# Shaping a minibinder to a DUF1249 surface

The target is a DUF1249 domain-containing protein. Its binding site spans helices, strands and loops, mixing nonpolar side chains with charged groups and exposed backbone.

Target sequence: MIKDVKRQRYQFDLAALQRLAAVNYAALLKVVAQMKQGGERLIKVGQHLHFRVAVLQRAPYTTDIRIKQQALNKQLPGLVEAELEVRLYHDAQLAEVTRSQHVQRLQPVYQQPNPAMHQSNEKFQVNKFLQEWLELIRERGLATEY

Starting binder, 76 residues: MEELILKIYRQILRIIAYSPGKLRFKIKKDGEWYYLYIYYRGRKYTVRFKLDDEDSLKKALKRIEEIKEIIERESQ

The predicted pose of the binder on its target:
């Protein structure tokens, strides 16, 4: 349990979350633009890091995506084998992480007075992880088709 | 504190993404401590941190930046 040493005003910034979701949407849309439903794409970032991106479902207003971060060095389990499921909302042009696996090992649980605020902060943090992945992909990603 | 953890995560990923050659990593947990070992060109670099200790996270972030600079310089 992480102890919050300095408790600042606990404000959830919805505008910040929406800006993050819009940035992630634009970036992820480019990654999956030419992928068919059921397709999977391997994106290599440098010599030691892969992102496996799969389009799980395409619907008229949404696209469901799975992104798995893998390090080629098996000595680094748990921190670099994280998986996110992301839903793109095309009418709103926003991306939302709908499921996260192993990412929570970098987000220690701590007590909060309001469970709704806890869930909102957690959603911000996992979407921030997605942003970090998409930045690496944009800067250094080399795609290979499977 | 969560911001520091994200910064450490980002820097670890960037070391992995930008480092050339045969770079190896190992993470161990011993009690509340996480130890990140980075092996490059026969040298071992160590970073450790506790997820609930802000001072340890700040020190780890500084150490990771130092290791990144060393690896970049040696890869040229």
């Amino acid at each position: 349990m992480i102890k919050d040493v300095k408790r600042q005003r606990y404000q959830f910034d919805l505008a910040a979350l929406q800006r993050l979701a819009a940035v992630n949407y634009a970036a992820l849309l480019k990654v999956v633009a030419q992928m068919k439903q059921g397709g999977e794409r391997l994106i290599k970032v440098g010599q030691h890091l892969h992102f496996r991106v799969a389009v799980l479902q395409r619907a008229p207003y949404t696209t469901d995506i799975r992104i798995k971060q893998q390090a080629l060095n098996k000595q680094l389990p748990g921190l670099v084998e994280a998986e996110l499921e992301v839903r793109l909302y095309h009418d709103a042009q926003l991306a939302e992480v709908t499921r996260s696996q192993h990412v929570q090992r970098l987000q220690p649980v701590y007590q909060q007075p309001n469970p709704a605020m806890h869930q909102s902060n957690e959603k911000f943090q996992v979407n921030k992880f997605l942003q970090e992945w998409l930045e690496l992909i944009r800067e250094r990603g080399l795609a290979t088709e499977y | 504190m969560e911001e520091l953890i994200l910064k450490i995560y980002r820097q670890i990923l960037r070391i992995i993404a930008y480092s050339p050659g045969k770079l190896r990593f190992k993470i161990k947990k011993d009690g509340e401590w996480y130890y990140l070992y980075i092996y490059y060109r026969g040298r071992k670099y160590t970073v450790r941190f506790k997820l609930d200790d802000e001072d340890s996270l700040k020190k780890a972030l500084k150490r990771i930046e130092e290791i990144k600079e060393i690896i970049e310089r040696e890869s040229q």

The binder's first helix lies against target Phe129 and Leu136, and its arginines pair with target Glu132, Glu135 and Glu139. The following loop and strand run past target His48 and Leu76. All structures and binding effects described here are computed, not measured. Each mutant is built from and compared with the best design so far, called the reference, and its mutations are carried forward only if it ranks better.

## The first helix and its adjoining loop

With glutamine in place of Ala17, the binder ranks worse. Alanine sits near the helix's end, grazing target residues that include Val45, Leu49, Leu136 and Arg140. A longer polar chain may fit poorly there, although the mutant cannot be placed reliably on the target.

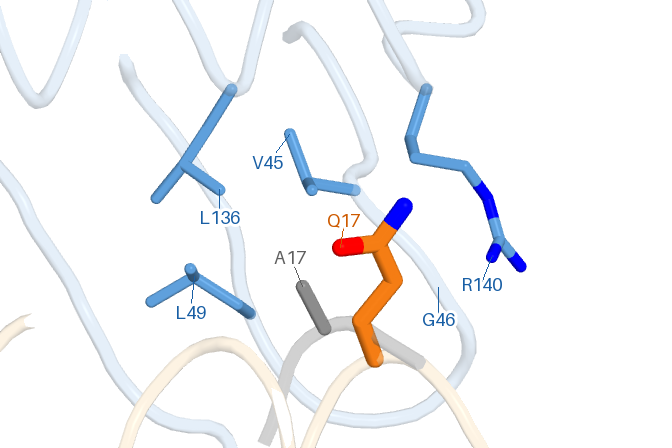
Glutamine (orange) in place of Ala17 (gray), overlaid on the reference pose, with target Val45, Gly46, Leu49, Leu136 and Arg140 in blue. Only one of the repeated predictions is pictured each time, with dashes for its possible hydrogen bonds; the text counts only contacts that most of the models share.

Glutamine in place of Leu6, with threonine in place of Ser19, leaves predicted affinity about the same. In the reference, the leucine rests against target Lys128 and Phe129, while the loop serine only brushes target His48. The mutant's pose is uncertain, so its contacts cannot explain the result.

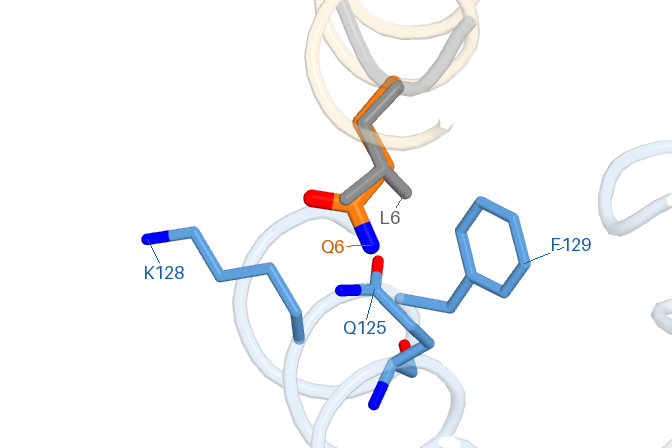
Glutamine in place of Leu6, overlaid on the reference pose, with target Gln125, Lys128 and Phe129.

Asparagine in place of Ile16 and lysine in place of Leu23 make predicted binding weaker. Both original side chains, one on the helix and one on the first strand, lie against target His48. Polar replacements may cover its ring less well, but no dependable pose confirms this.

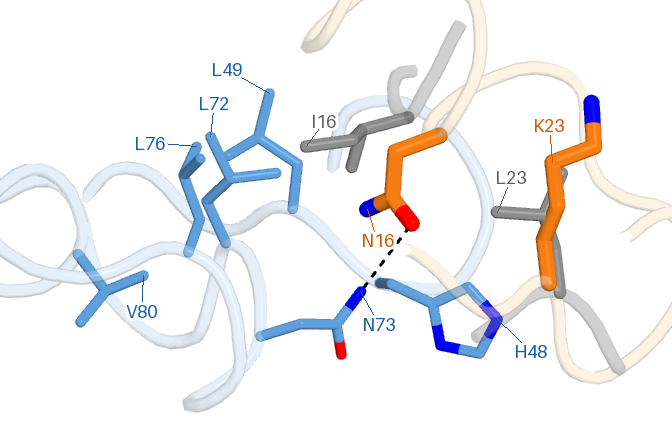
Asparagine in place of Ile16 and lysine in place of Leu23, with target His48, Leu49, Leu72, Asn73, Leu76 and Val80.

With tryptophan in place of Leu6 and glutamine in place of Tyr9, predicted affinity increases, and this mutant becomes the reference. The binder shifts. Where leucine met target Lys128 and Phe129, the broad indole spans target Val103, Gln104, Gln125, Val126 and Phe129. Position 9 trades hydrogen bonds with target Gln69 and Trp133 for bonds to the backbone of target Val103, Arg105 and Leu106, a role suited to an amide that both donates and accepts. Binder Arg10 also gains a hydrogen bond to target Gln125. Either mutation, or both, could be responsible.

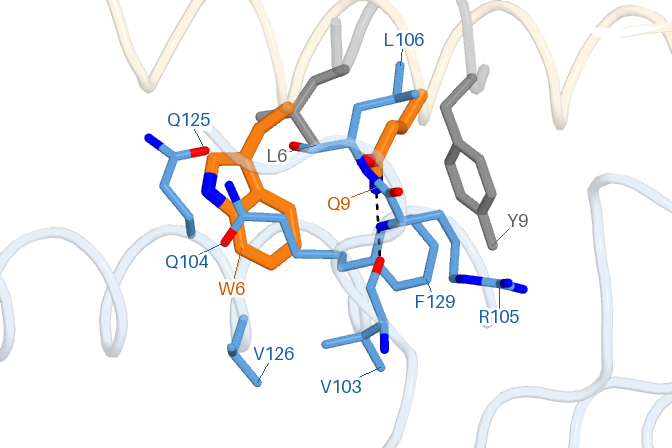
Glutamine in place of Tyr9 and tryptophan in place of Leu6, with target Val103, Gln104, Arg105, Leu106, Gln125, Val126 and Phe129.

A mutant with isoleucine in place of Glu2, alanine in place of Ser19 and lysine in place of Arg63 ranks better, and all three are kept. Position 2 gives up hydrogen bonds to target His118 and Asn121, position 19 retains its backbone bond to target His48, and position 63, on the second helix, makes no lasting contact. The benefit may be indirect: binder Ile16 now meets target Leu49, and the backbone of binder Ala17 bonds to target Arg140.

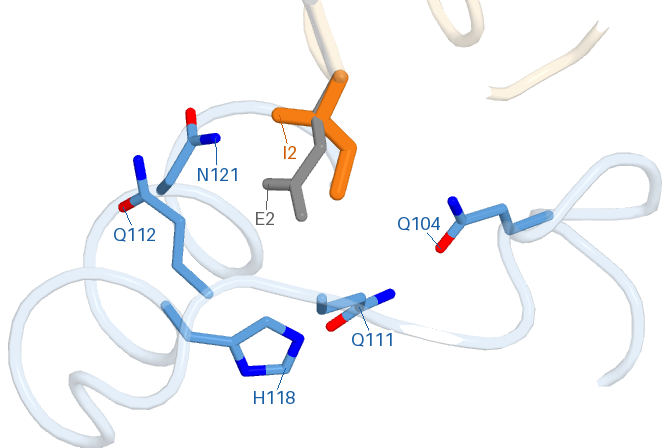
Isoleucine in place of Glu2, with target Gln104, Gln111, Gln112, His118 and Asn121.

Leucine in place of Trp6, with lysine in place of both Gln9 and Tyr18, sharply decreases predicted affinity. Leucine covers only target Val103 and Gln125. Lys9 bonds to the backbone of target His102 and Val103, but not Arg105 or Leu106. Position 18 loses its packing against target Leu136 and its hydrogen bond to target Glu139, and binder Arg14 loses both partners too. The damage cannot be assigned to one mutation.

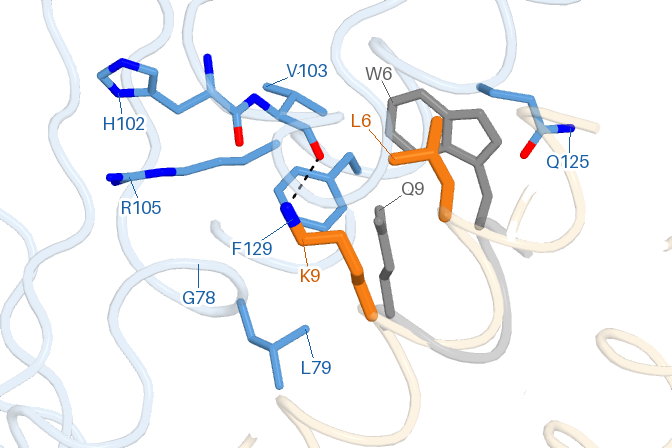
Lysine in place of Gln9 and leucine in place of Trp6, with target Gly78, Leu79, His102, Val103, Arg105, Gln125 and Phe129.

With serine in place of Leu13 and alanine in place of Leu23, predicted binding is much weaker. Leu13 fills a nonpolar patch formed by target Leu49, Phe129 and Leu136, whereas serine offers a hydrogen bond to target Gln69. Ala23 scarcely reaches target His48, and binder Gln9 loses some of its bonds to the target backbone. The new polar contact probably cannot repay these losses.

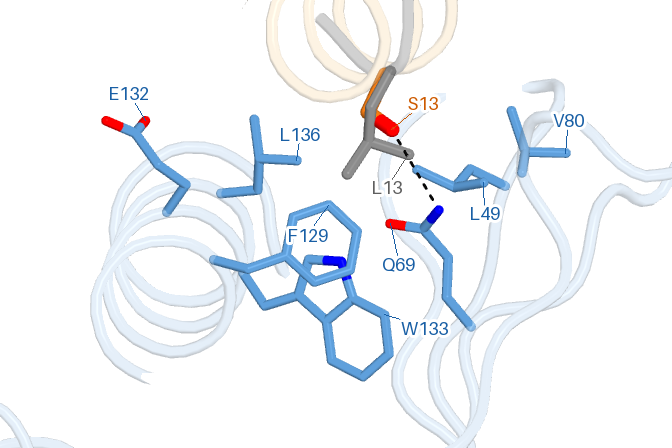
Serine in place of Leu13, with target Leu49, Gln69, Val80, Phe129, Glu132, Trp133 and Leu136.

Serine in place of Gly21 and arginine in place of Leu23 give a mutant that ranks far worse. The glycine's backbone hydrogen bonds to target Gln47 and His48 give way to simple contact with Gln47, and arginine hardly engages His48. The loop may need a backbone shape that glycine adopts most easily, though losing the leucine could also matter.

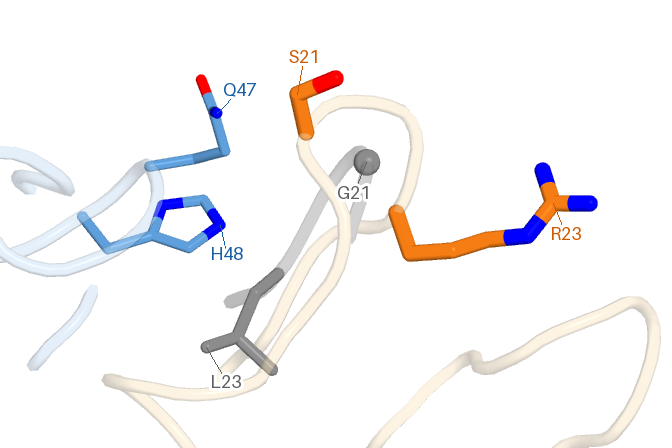
Serine in place of Gly21 and arginine in place of Leu23, with target Gln47 and His48.

When the binder carries leucine in place of Trp6, lysine in place of Tyr18 and valine in place of Gly21, predicted affinity decreases greatly. No reliable pose emerges. The mutations remove aromatic rings near both ends of the helix and alter the loop that bonds to target Gln47 and His48, plausibly loosening several attachments at once.

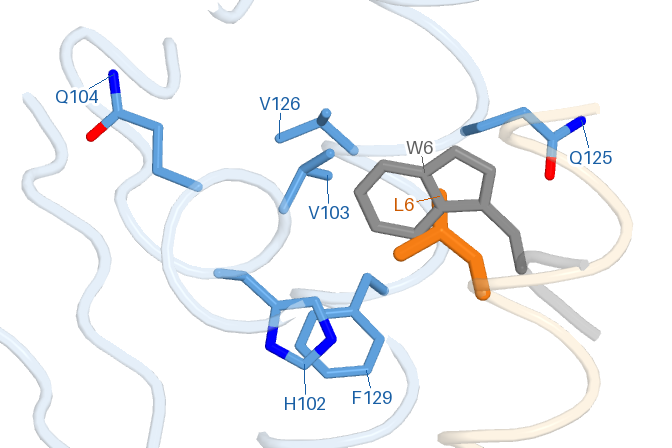
Leucine in place of Trp6, with target His102, Val103, Gln104, Gln125, Val126 and Phe129.

## The loop at position 51 and the charged helix face

Lysine in place of Leu51 ranks about the same as the reference. This binder loop leucine touches target Leu106 and Pro108, while lysine keeps only Pro108, suggesting that the lost contact contributes little.

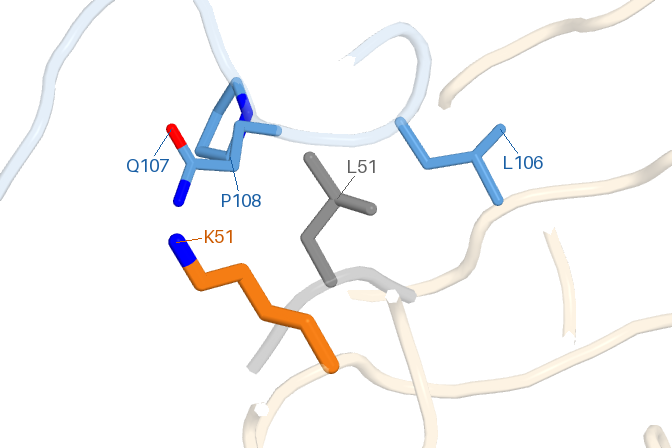
Lysine in place of Leu51, with target Leu106, Gln107 and Pro108.

With tyrosine in place of Leu51, predicted binding is essentially unchanged. Tyrosine lies against target Leu106 and Gln107 and hydrogen-bonds to the Leu106 backbone. A new bond need not help, perhaps because it merely replaces one to water.

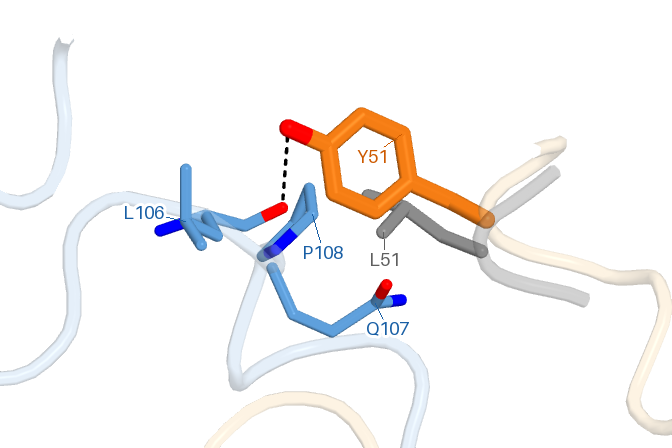
Tyrosine in place of Leu51, with target Leu106, Gln107 and Pro108.

Glutamate in place of both Arg10 and Ala19, with arginine in place of Tyr18, makes predicted binding far weaker. In the reference, Arg10 bonds to target Gln125 and stretches along target Lys128, Phe129 and Glu132. Added negative charge may be repelled by the acidic target helix, and the tyrosine ring is also gone. Without a trustworthy pose, both explanations remain tentative.

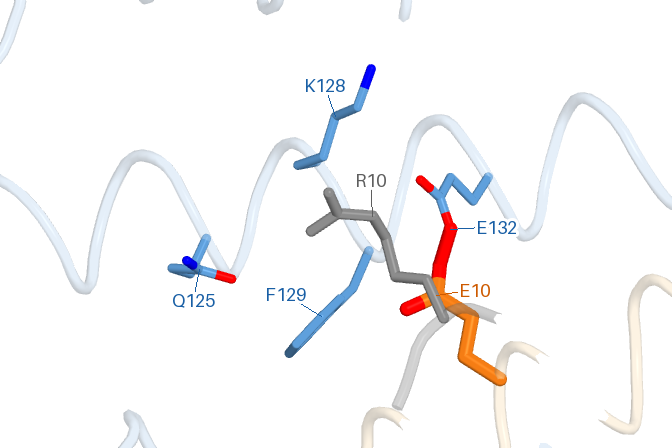
Glutamate in place of Arg10, with target Gln125, Lys128, Phe129 and Glu132.

The mutant with lysine in place of both Arg14 and Arg24 and phenylalanine in place of Leu51 ranks worse. Phenylalanine adds contact with target Gln107 and Tyr110, and Lys24 still meets target Gln75. Lys14 keeps the salt bridge to target Glu132 but loses target Glu139 and Leu136, while hydrogen bonds from binder Ala17 and Tyr18 disappear. Arginine's broader charged group may be better at bridging the glutamates.

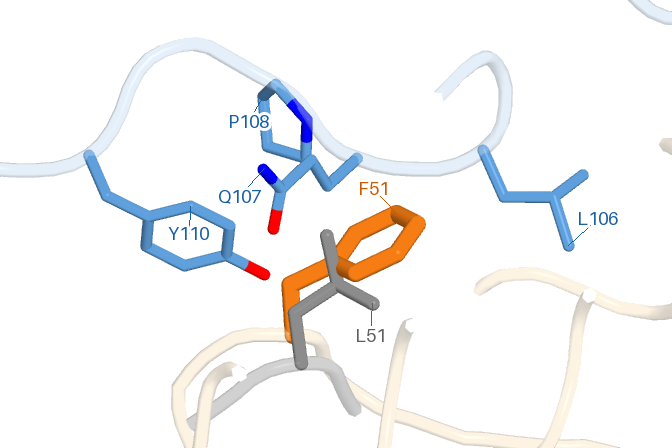
Phenylalanine in place of Leu51, with target Leu106, Gln107, Pro108 and Tyr110.

## The helices and the first strand

Valine in place of Ile71 increases predicted affinity and is carried forward. Neither side chain, on the second helix, steadily touches the target. Binder Leu51 gains contact with target Gln107, but the contacts do not clearly explain the improvement.

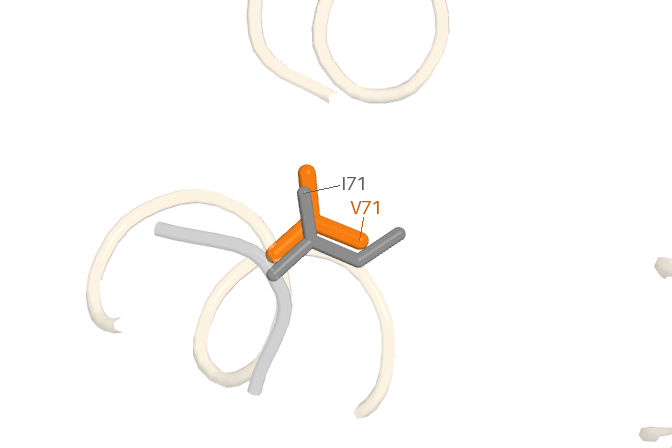
Valine in place of Ile71, with no target residue near enough to be drawn.

With phenylalanine in place of Leu13, the binder ranks far worse. The ring retains target Gln69 and Phe129 and reaches target Leu79, but leaves target Leu49 and Leu136. Since the serine-containing mutant also fares poorly, this patch appears to need leucine's size and shape as well as its nonpolar character.

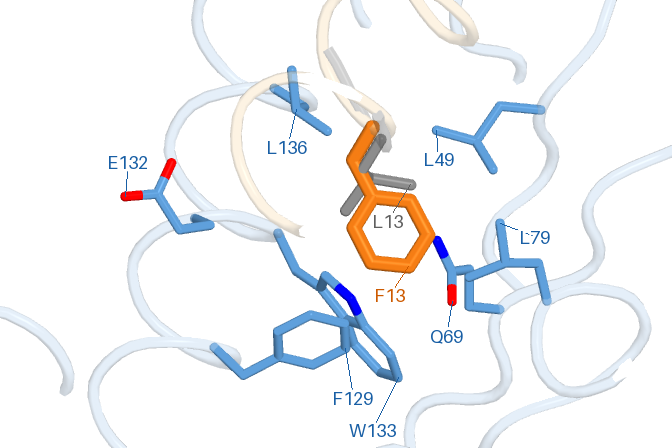
Phenylalanine in place of Leu13, with target Leu49, Gln69, Leu79, Phe129, Glu132, Trp133 and Leu136.

Leucine in place of Gln11 and isoleucine in place of Phe25 make predicted binding stronger, and both join the reference. Helix position 11 has no steady target contact before or after, and strand position 25 stays against target Leu76. Elsewhere, binder Arg14 gains a salt bridge to target Glu135 while packing less against Glu132, and binder Ile27 meets target Leu106. A subtle adjustment of the fold may be responsible.

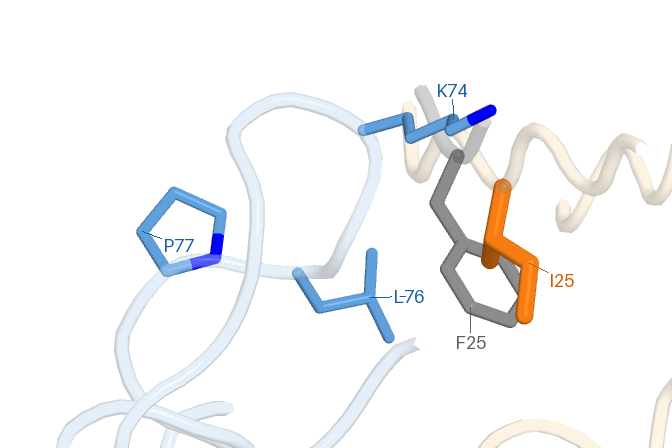
Isoleucine in place of Phe25, with target Lys74, Leu76 and Pro77.

With phenylalanine in place of Trp6 and serine in place of Tyr18, predicted affinity decreases steeply. The smaller ring misses target Val103 and Phe129. Serine loses target Leu136 and Glu139 and only skims target Arg140, which no longer bonds to binder Ala17. Both positions probably suffer from reduced reach, though their effects are not separated.

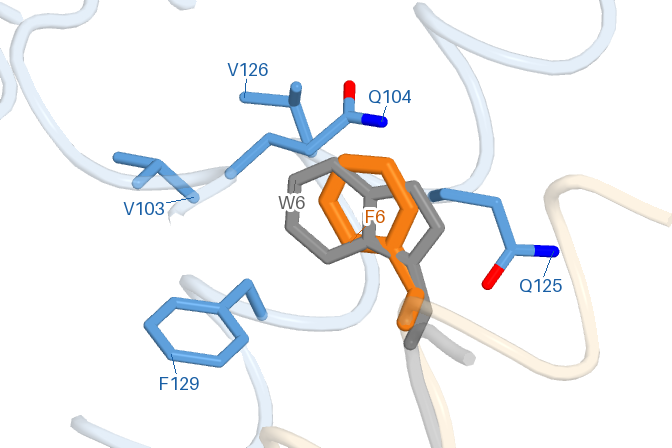
Phenylalanine in place of Trp6, with target Val103, Gln104, Gln125, Val126 and Phe129.

A mutant bearing isoleucine in place of Ala17, aspartate in place of Tyr18 and glutamine in place of Leu51 ranks far worse. Its placement is uncertain. Isoleucine may crowd target Leu136, and aspartate would bring negative charge near target Glu139. Position 51, tolerant of lysine and tyrosine, is a less likely cause.

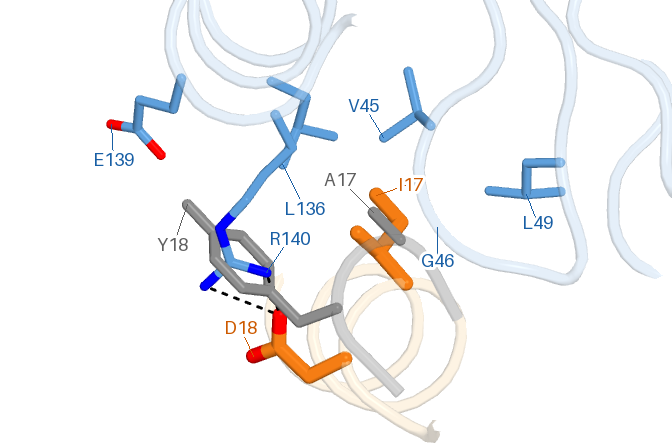
Isoleucine in place of Ala17 and aspartate in place of Tyr18, with target Val45, Gly46, Leu49, Leu136, Glu139 and Arg140.

## The whole interface

The best design overall carries Ile2, Trp6, Gln9, Leu11, Ala19, Ile25, Lys63 and Val71. It ranks far better than the starting binder, and its interface is predicted with confidence.

Final sequence: MIELIWKIQRLILRIIAYAPGKLRIKIKKDGEWYYLYIYYRGRKYTVRFKLDDEDSLKKALKKIEEIKEIVERESQ

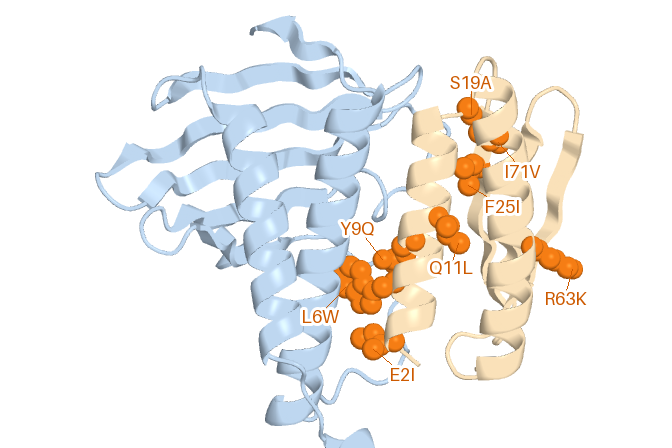
The final complex, with the target pale blue, the binder pale orange and side chains that differ from the start as orange spheres.

The predictions favor a binder helix with leucine at 13, fitted between target Leu49, Phe129 and Leu136. Toward one end, they favor tryptophan at 6 for broad packing, together with glutamine at 9 to bond to the target loop's backbone. Toward the other, they favor a small residue at 17 and tyrosine at 18, which combines packing with a hydrogen bond to target Glu139. Arginines at 10 and 14 complement the acidic target helix, while binder Ile16, Gly21 and Leu23 hold target His48. Many of these preferences rest on combined mutations, with the clearest individual evidence at 13 and 17.

Binder position 51 accepts varied side chains, and valine at 71 shows that a residue outside the interface can improve predicted binding. The predictions disfavor an aromatic ring at 13, extra bulk at 17, and combinations that shrink positions 6 or 18, replace Gly21, strip nonpolar cover from target His48, or bring acidic side chains toward the target's glutamates.